Researcher: The target is an ester cyclase from an Actinomycetes bacterium: MRQMVLKVGVATLAAVVLHRLRRRHRGGHEDVVRAYFDAWSDGDGEAMRDLVSDDYQAHVHMLEGTEERDADELISVVGSHAEAFSEVDYELHEVISHNGCVAVRATMHASHEETGRDGEIDGIAILRFDGDRIAEEWSSWDYLGLAGQLGLVESA

The starting binder is a nanobody: EVQLQASGGGLVQAGGSLRLSCAASGSSRRPFINAWYRQSPGKERELVAKSRLFLTSYADSVKGRFTISNDAAKNTVDLQMNSLKPEDTAVYYCNALFIRIRGDGIHSKDVWGQGTQVTVSS

In silico complex, binder last:
């Protein structure tokens, strides 16, 4: 009687396990990033608080230079964003995970309450993770373009 | 011409709250930046809060206590001040920055409101 031995080599099993762990880890961070932009779209400050670390720090490039934002300020801005815009949708294009960071290229679509005009702008963000929470963000969005679309900057 | 009018100042005990309002009149133009500044006796005027679009920033000394917001119904830019301290005692000024892009470049104009006194007693 031939002995049928299902031989799973230690190296092969280790490779399968490492591959699944790497996929879960990258998938986990990308899922958090999608939830992060959903919280912006929904104006959901409670959800956002659960996605960022207590020591969260953002570096937002503005016309006048870089502005800094902590977790409490992030929650406040999520609220003011939701007051300023309706029908908000962040469309994610590239989502690239590497070494505990996720880079995103996205388009924001929204209706501006004050002017009744629609806005559509692109942006890029890099989000650094500490465990399963976003700990740091560097972002640049076309806010001058948005202001122009909304009539907040006059042009000839 | 655009004119700004700040209101809502007054006397309040430490730990109390005030809401300042800045009303605009005289033009249908919309500012690019809205801001609140304050000046204490013997000190230089300092930025307290700034808003552009929906984005806000605050001086470190007021973070978590003050909130700048737009009230579209009243056409005002408001500053909600909570957990007030004696150190917040100052004349508060609102400011709006207008930007126009023309063929010969970027043009800007700052508009300032008259101040409103805030006094926080211990």
């Amino acid at each position: 009687m031939r002995q049928m031995v299902l031989k799973v080599g230690v190296a092969t099993l280790a490779a399968v396990v490492l591959h699944r762990l790497r996929r879960r880890h990258r998938g986990g961070h990308e899922d958090v990033v999608r939830a992060y932009f959903d919280a912006w779209s929904d104006g959901d400050g409670e959800a956002m608080r659960d996605l960022v670390s207590d020591d969260y720090q953002a570096h937002v490039h503005m016309l006048e230079g870089t502005e800094e934002r902590d977790a409490d300020e992030l929650i406040s801005v999520v609220g003011s964003h939701a007051e300023a815009f309706s029908e908000v949708d962040y469309e994610l294009h590239e989502v690239i995970s590497h070494n505990g960071c996720v880079a995103v290229r996205a388009t924001m679509h929204a209706s501006h309450e004050e002017t009744g005009r629609d806005g559509e702008i692109d942006g890029i963000a890099i989000l650094r993770f500490d465990g399963d929470r976003i700990a740091e963000e560097w972002s640049s969005w076309d806010y001058l373009g948005l202001a122009g679309q909304l009539g907040l900057v006059e042009s000839a | 011409e655009v004119q700004l009018q700040a209101s809502g100042g007054g006397l309040v005990q430490a730990g109390g709250s005030l809401r300042l309002s800045c009303a605009a009149s005289g033009s249908s133009r919309r500012p690019f930046i809205n801001a609140w500044y304050r000046q204490s006796p013997g000190k230089e005027r300092e930025l307290v809060a700034k808003s552009r679009l929906f984005l806000t920033s605050y001086a470190d000394s007021v973070k978590g206590r003050f909130t700048i917001s737009n009230d579209a119904a009243k056409n005002t830019v408001d500053l909600q001040m909570n957990s007030l301290k004696p150190e917040d005692t100052a004349v508060y000024y609102c400011n709006a920055l207008f930007i126009r892009i023309r063929g010969d470049g970027i043009h800007s104009k700052d508009v300032w409101g008259q101040g409103t006194q805030v006094t926080v007693s211990s």

Where do they meet?

Modeller: Complexes and binding outcomes alike are computed here, not measured. Numbering is sequential, without an antibody scheme. The binder's CDR2 loop sets hydrophobic side chains against target helices around H81 and Y143, CDR1 reaches target L63 and E64, and CDR3 pairs backbones with the target's tail at E154 and A156.

Researcher: Binder T56 grazes target V77 and S80, while binder I99 rests on target V153 and pairs backbones with E154. Should I prioritize T56K with I99L?

Modeller: Yes, predicted binding rises, making this the current lead. The lysine meets target S80 and forms a salt bridge with E83, while the leucine keeps the isoleucine's contacts. The charge pair may help, but neither mutation is isolated.

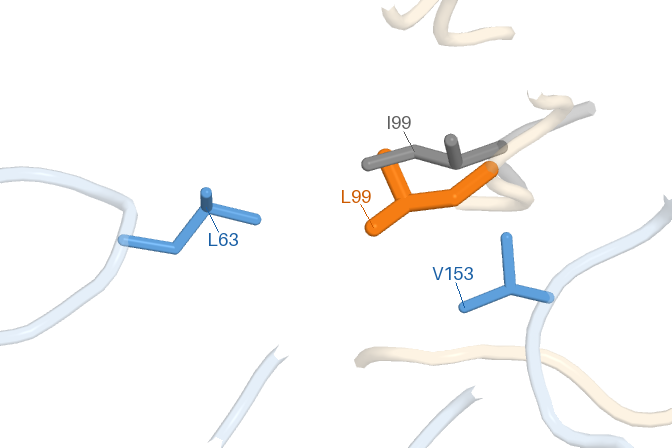
I99L beside target L63 and V153, with the old side chain gray, the new one orange and target residues blue. Each close-up shows one of several predicted models, with close polar atoms joined by dashes; some don't hold up in repeat predictions, and the text doesn't count them.

Researcher: Binder D104 has no lasting target contact. Does D104G bind more tightly than the current lead?

Modeller: No, predicted binding is essentially unchanged, so the lead stays. Glycine finds no steady partner either, which probably explains it.

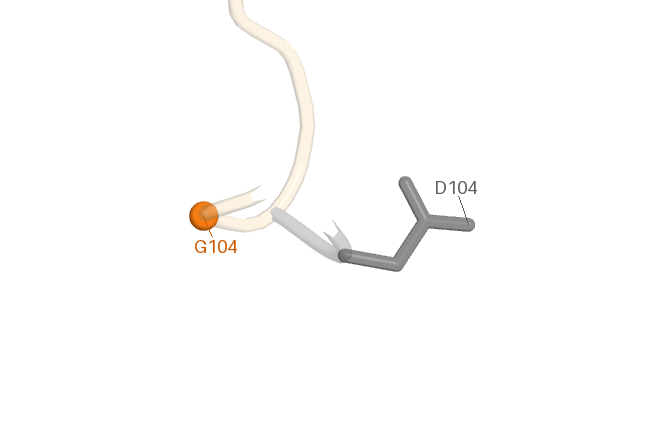
D104G, with the old binder overlaid on the new pose and no target residue near enough to draw.

Researcher: Binder F32 lies against target L63 and A147. Does F32E tighten or loosen binding?

Modeller: It loosens predicted binding greatly and is dropped. No reliable pose emerges; a carboxylate probably suits those nonpolar neighbours poorly.

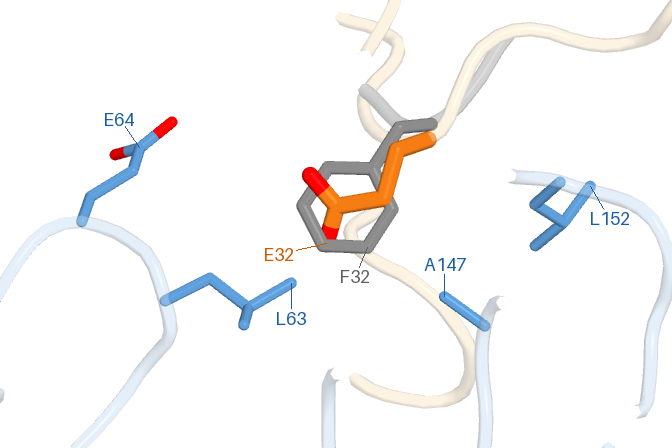
F32E with target L63, E64, A147 and L152.

Researcher: Should I prioritize F32Y, at that same contact with target L63 and A147?

Modeller: Yes, predicted binding rises sharply, and this becomes the current lead. The pose shifts, with tyrosine staying on target L63 and hydrogen bonding to E64. It likely preserves the ring's packing while its hydroxyl engages the acid.

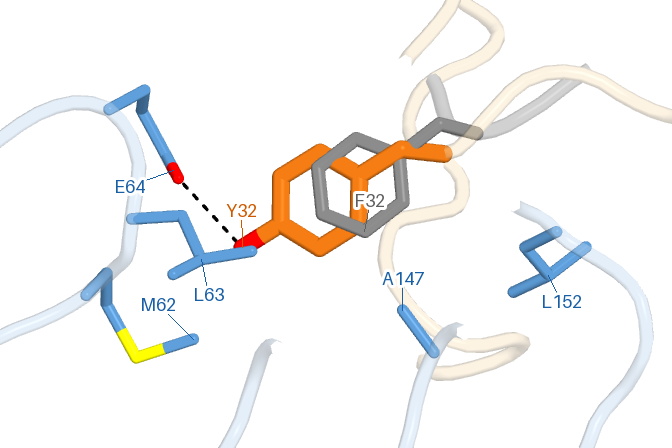
F32Y with target L63, E64 and A147.

Researcher: Binder L53 nestles against target Y143, L146 and A147, and binder L99 holds target V153 and E154. Does L53F with L99I bind more tightly?

Modeller: No, modelled binding is much weaker, so both leucines stay. Phenylalanine adds target L152 and isoleucine adds target L63, so the contacts don't explain the loss.

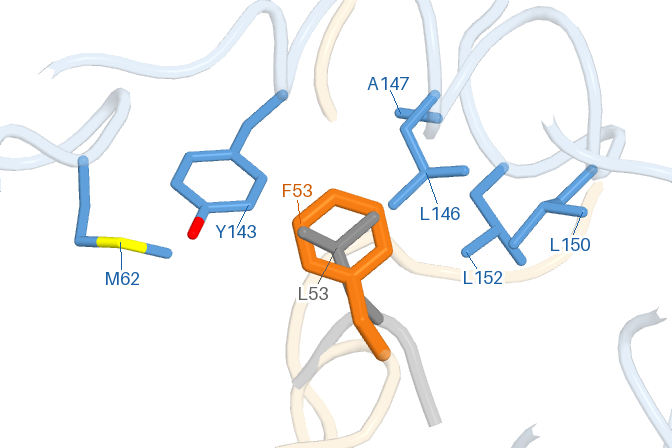
L53F with target Y143, L146, A147 and L152.

Researcher: This step combines R29A, R102S, I106L and H107E. Binder R29 touches target V153 and E154, near R117. Binder R102 skims target A156, binder I106 meets target L144, and binder H107 has no steady partner. Tighter or looser?

Modeller: Tighter, as predicted, and all four enter the current lead. Alanine fits against target L152, V153 and E154, and binder R30 gains a backbone hydrogen bond to target G151. Contacts at the other mutated positions are unchanged. Relieving repulsion from target R117 may help, though credit can't be assigned.

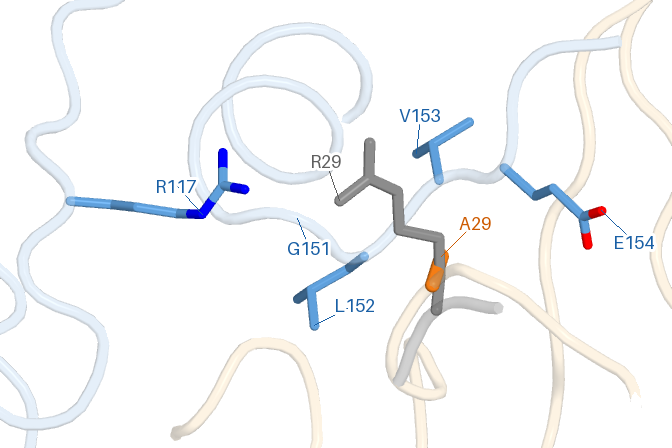
R29A with target R117, L152, V153 and E154.

Researcher: Binder R52 leans on target M62 and forms salt bridges with E64 and E67, near target R69. Should I prioritize R52K?

Modeller: No particular reason; predicted binding is about the same, and arginine stays. Lysine keeps both bridges, suggesting either positive side chain serves.

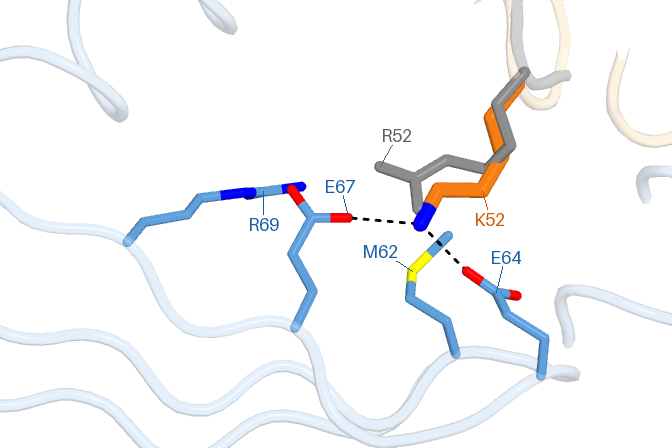
R52K with target M62, E64, E67 and R69.

Researcher: Binder R52 bridges those acids, binder F54 contacts target H112, L150 and L152, and binder L99 and R100 line target V153 and E154. Do R52T, F54L, L99F and R100Y together tighten binding?

Modeller: No, computed binding is far weaker, and the lead stands. Threonine loses both bridges and leucine moves to target M62 and Y143, while the aromatics keep the tail contacts. The CDR2 changes are plausible but unproven causes.

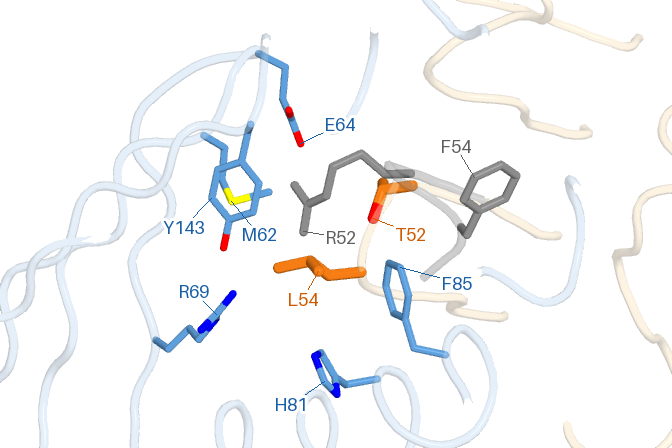
F54L and R52T, with the old binder overlaid on the new pose, near target M62, E64 and Y143.

Researcher: Binder S28 brushes target E154, and binder R100 lies against it. Is S28E with R100L tighter or looser?

Modeller: Much looser in the prediction, so neither is kept. Both new side chains only graze target E154. Adding negative charge and removing positive charge beside that acid is probably unfavorable.

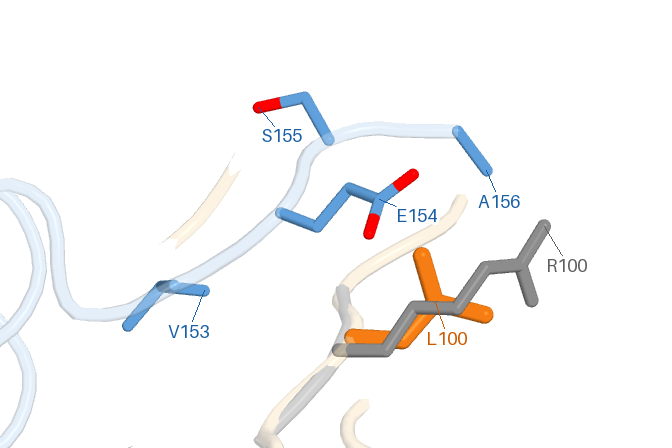
R100L with target V153, E154, S155 and A156.

Researcher: Should I prioritize A29I, R52Q, I101V and S102D together? Binder A29 touches target L152 through E154, and binder R52 bridges the acids. Binder I101 meets target L144, V153 and the tail's backbone, while binder S102 skims target A156.

Modeller: No, set them aside; expected binding falls steeply. Isoleucine keeps only target E154, glutamine loses the bridges, valine loses target L144, and aspartate still skims target A156. Several losses may add up.

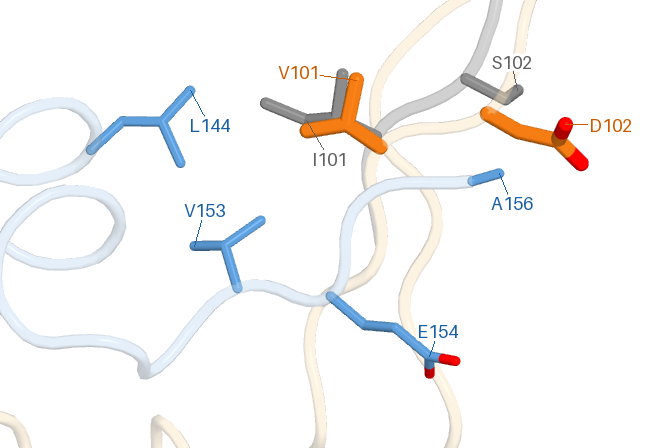
I101V and S102D with target L144, V153, E154 and A156.

Researcher: Binder S28 brushes target E154, binder L53 and F54 sit around target L146 and L150, and binder K56 has a backbone hydrogen bond with target S80. Do S28R, L53W, F54N and K56Y together tighten binding?

Modeller: No, predicted binding is far weaker, so none is kept. Arginine bridges to target E154, tryptophan spreads its contacts, asparagine hydrogen bonds to target H112 and E114, and tyrosine keeps the backbone bond. However, CDR1 loses contacts with target G151 and L152. That, or removing the phenylalanine ring, may outweigh the gains.

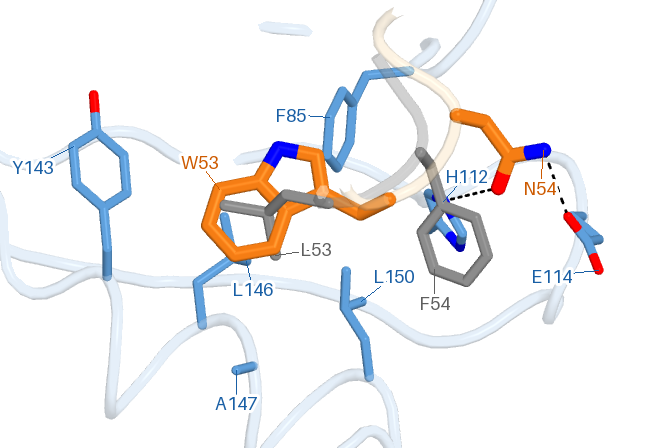
L53W and F54N with target F85, H112, E114 and Y143.

Researcher: Binder S102 hardly reaches target A156. Is S102N tighter or looser?

Modeller: Neither; it is predicted to bind about as well, and serine stays. Asparagine also just skims target A156, suggesting a peripheral position.

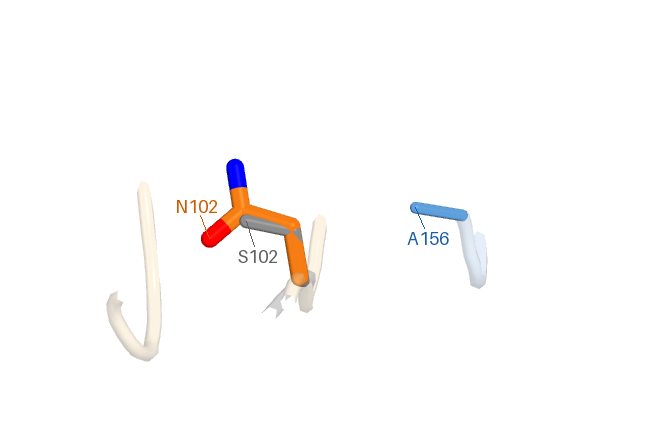
S102N with target A156.

Researcher: Binder Y32 engages target L63 and E64, and binder R52 engages target M62, E64 and E67. Should I prioritize Y32S with R52L?

Modeller: No, keep the current lead; modelled binding drops sharply. The pose shifts, serine hydrogen bonds to the backbone of target L152, and leucine finds no stable partner. Releasing both holds around target E64 is the likely cost.

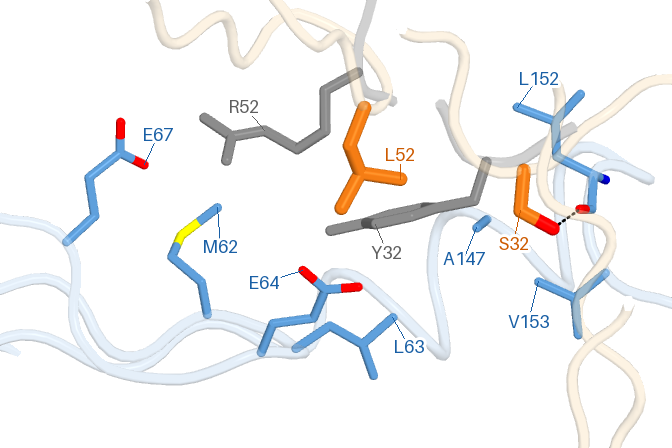
Y32S and R52L with target L63, E64, E67 and L152.

Researcher: Binder Y32 holds target L63 and E64, binder L53 the target helix around Y143, and binder L99 and R100 the tail. Do Y32N, L53F, L99Y and R100P together tighten binding?

Modeller: No, predicted binding is far weaker, and the lead stands. Without a trustworthy pose, contacts can't explain it. Losing the ring at binder position 32 could matter, as could proline distorting the backbone pairing.

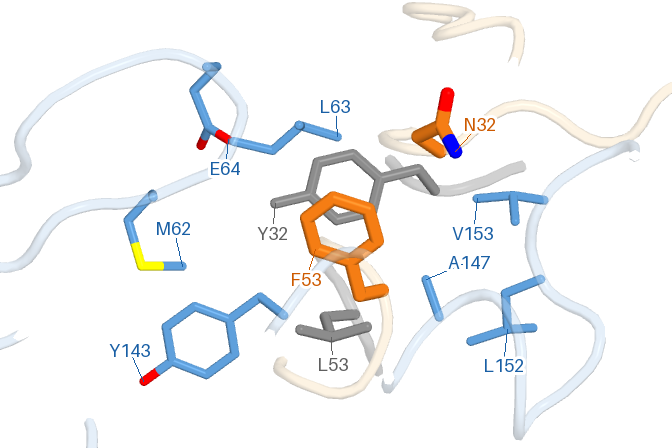
L53F and Y32N with target L63, E64, Y143 and A147.

Researcher: Binder L53 touches target Y143, L146 and A147, and binder K56 hydrogen bonds with target S80. Is L53A with K56S tighter or looser?

Modeller: Far looser by prediction, so both are dropped. Serine keeps the backbone bond, but alanine trades the helix contacts for target H112 and L152. It may be too small to fill leucine's place, though this step doesn't isolate it.

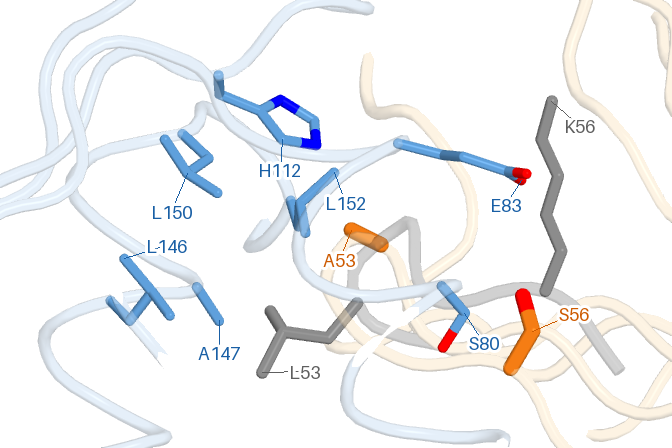
L53A and K56S with target S80, H112, L146 and L152.

Researcher: Binder L55 sits against target S80, H81 and F85. Should I prioritize L55Y?

Modeller: No, computed binding falls greatly, so leucine stays. Tyrosine contacts target V77 instead, and binder F54 leaves target H112, L150 and L152 for V77, H81 and F85. The larger side chain apparently fits poorly and rearranges its neighbour.

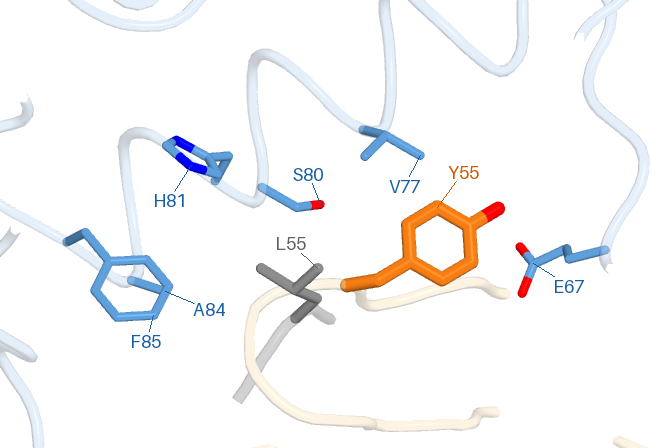
L55Y with target V77, S80, H81 and F85.

Researcher: Binder R30 pairs backbones with target G151. Does R30Q bind more tightly?

Modeller: No, predicted binding is essentially unchanged, and arginine stays. Glutamine keeps that hydrogen bond, presumably because it involves only backbone atoms.

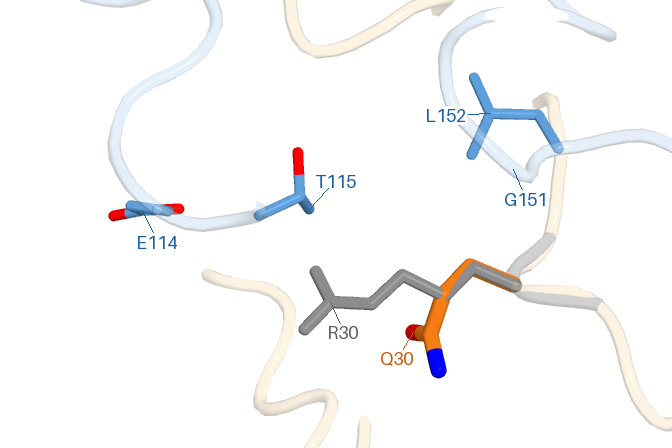
R30Q with target E114, T115, G151 and L152.

Researcher: Which design is best overall?

Modeller: The one carrying R29A, F32Y, T56K, I99L, R102S, I106L and H107E, predicted to bind far better than the start through a confidently modelled interface: EVQLQASGGGLVQAGGSLRLSCAASGSSARPYINAWYRQSPGKERELVAKSRLFLKSYADSVKGRFTISNDAAKNTVDLQMNSLKPEDTAVYYCNALFLRISGDGLESKDVWGQGTQVTVSS

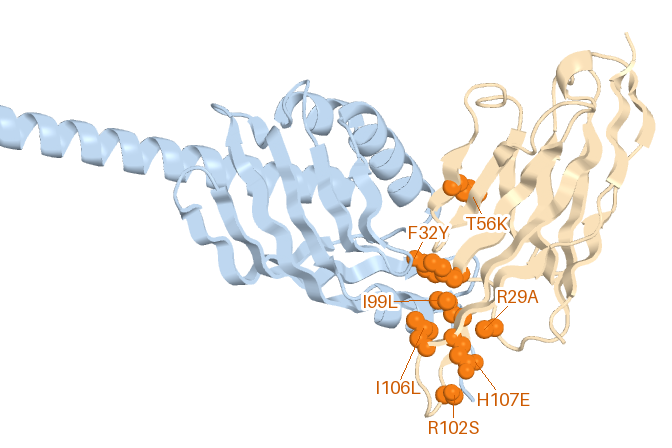
The final complex, with the target pale blue, the binder pale orange and side chains differing from the start as orange spheres.

Researcher: What does this target want from a binder?

Modeller: The predictions most clearly favor tyrosine at binder position 32, against target L63 and E64. They also favor arginine or lysine at binder 52, facing target E64 and E67, and the hydrophobic binder trio L53, F54 and L55 at their present sizes. Binder L99 and I101 supply aliphatic packing and backbone pairing along the target's tail. A small residue at binder 29 and positive ones at 56 and 100 look useful, but only from combined mutations. Binder positions 30, 102 and 104 tolerate the single swaps tried.

The predictions argue against glutamate at binder 32 and tyrosine at 55 and, less directly, against neutralizing 52, resizing 53, removing the ring at 54 or making the binder more negative beside target E154.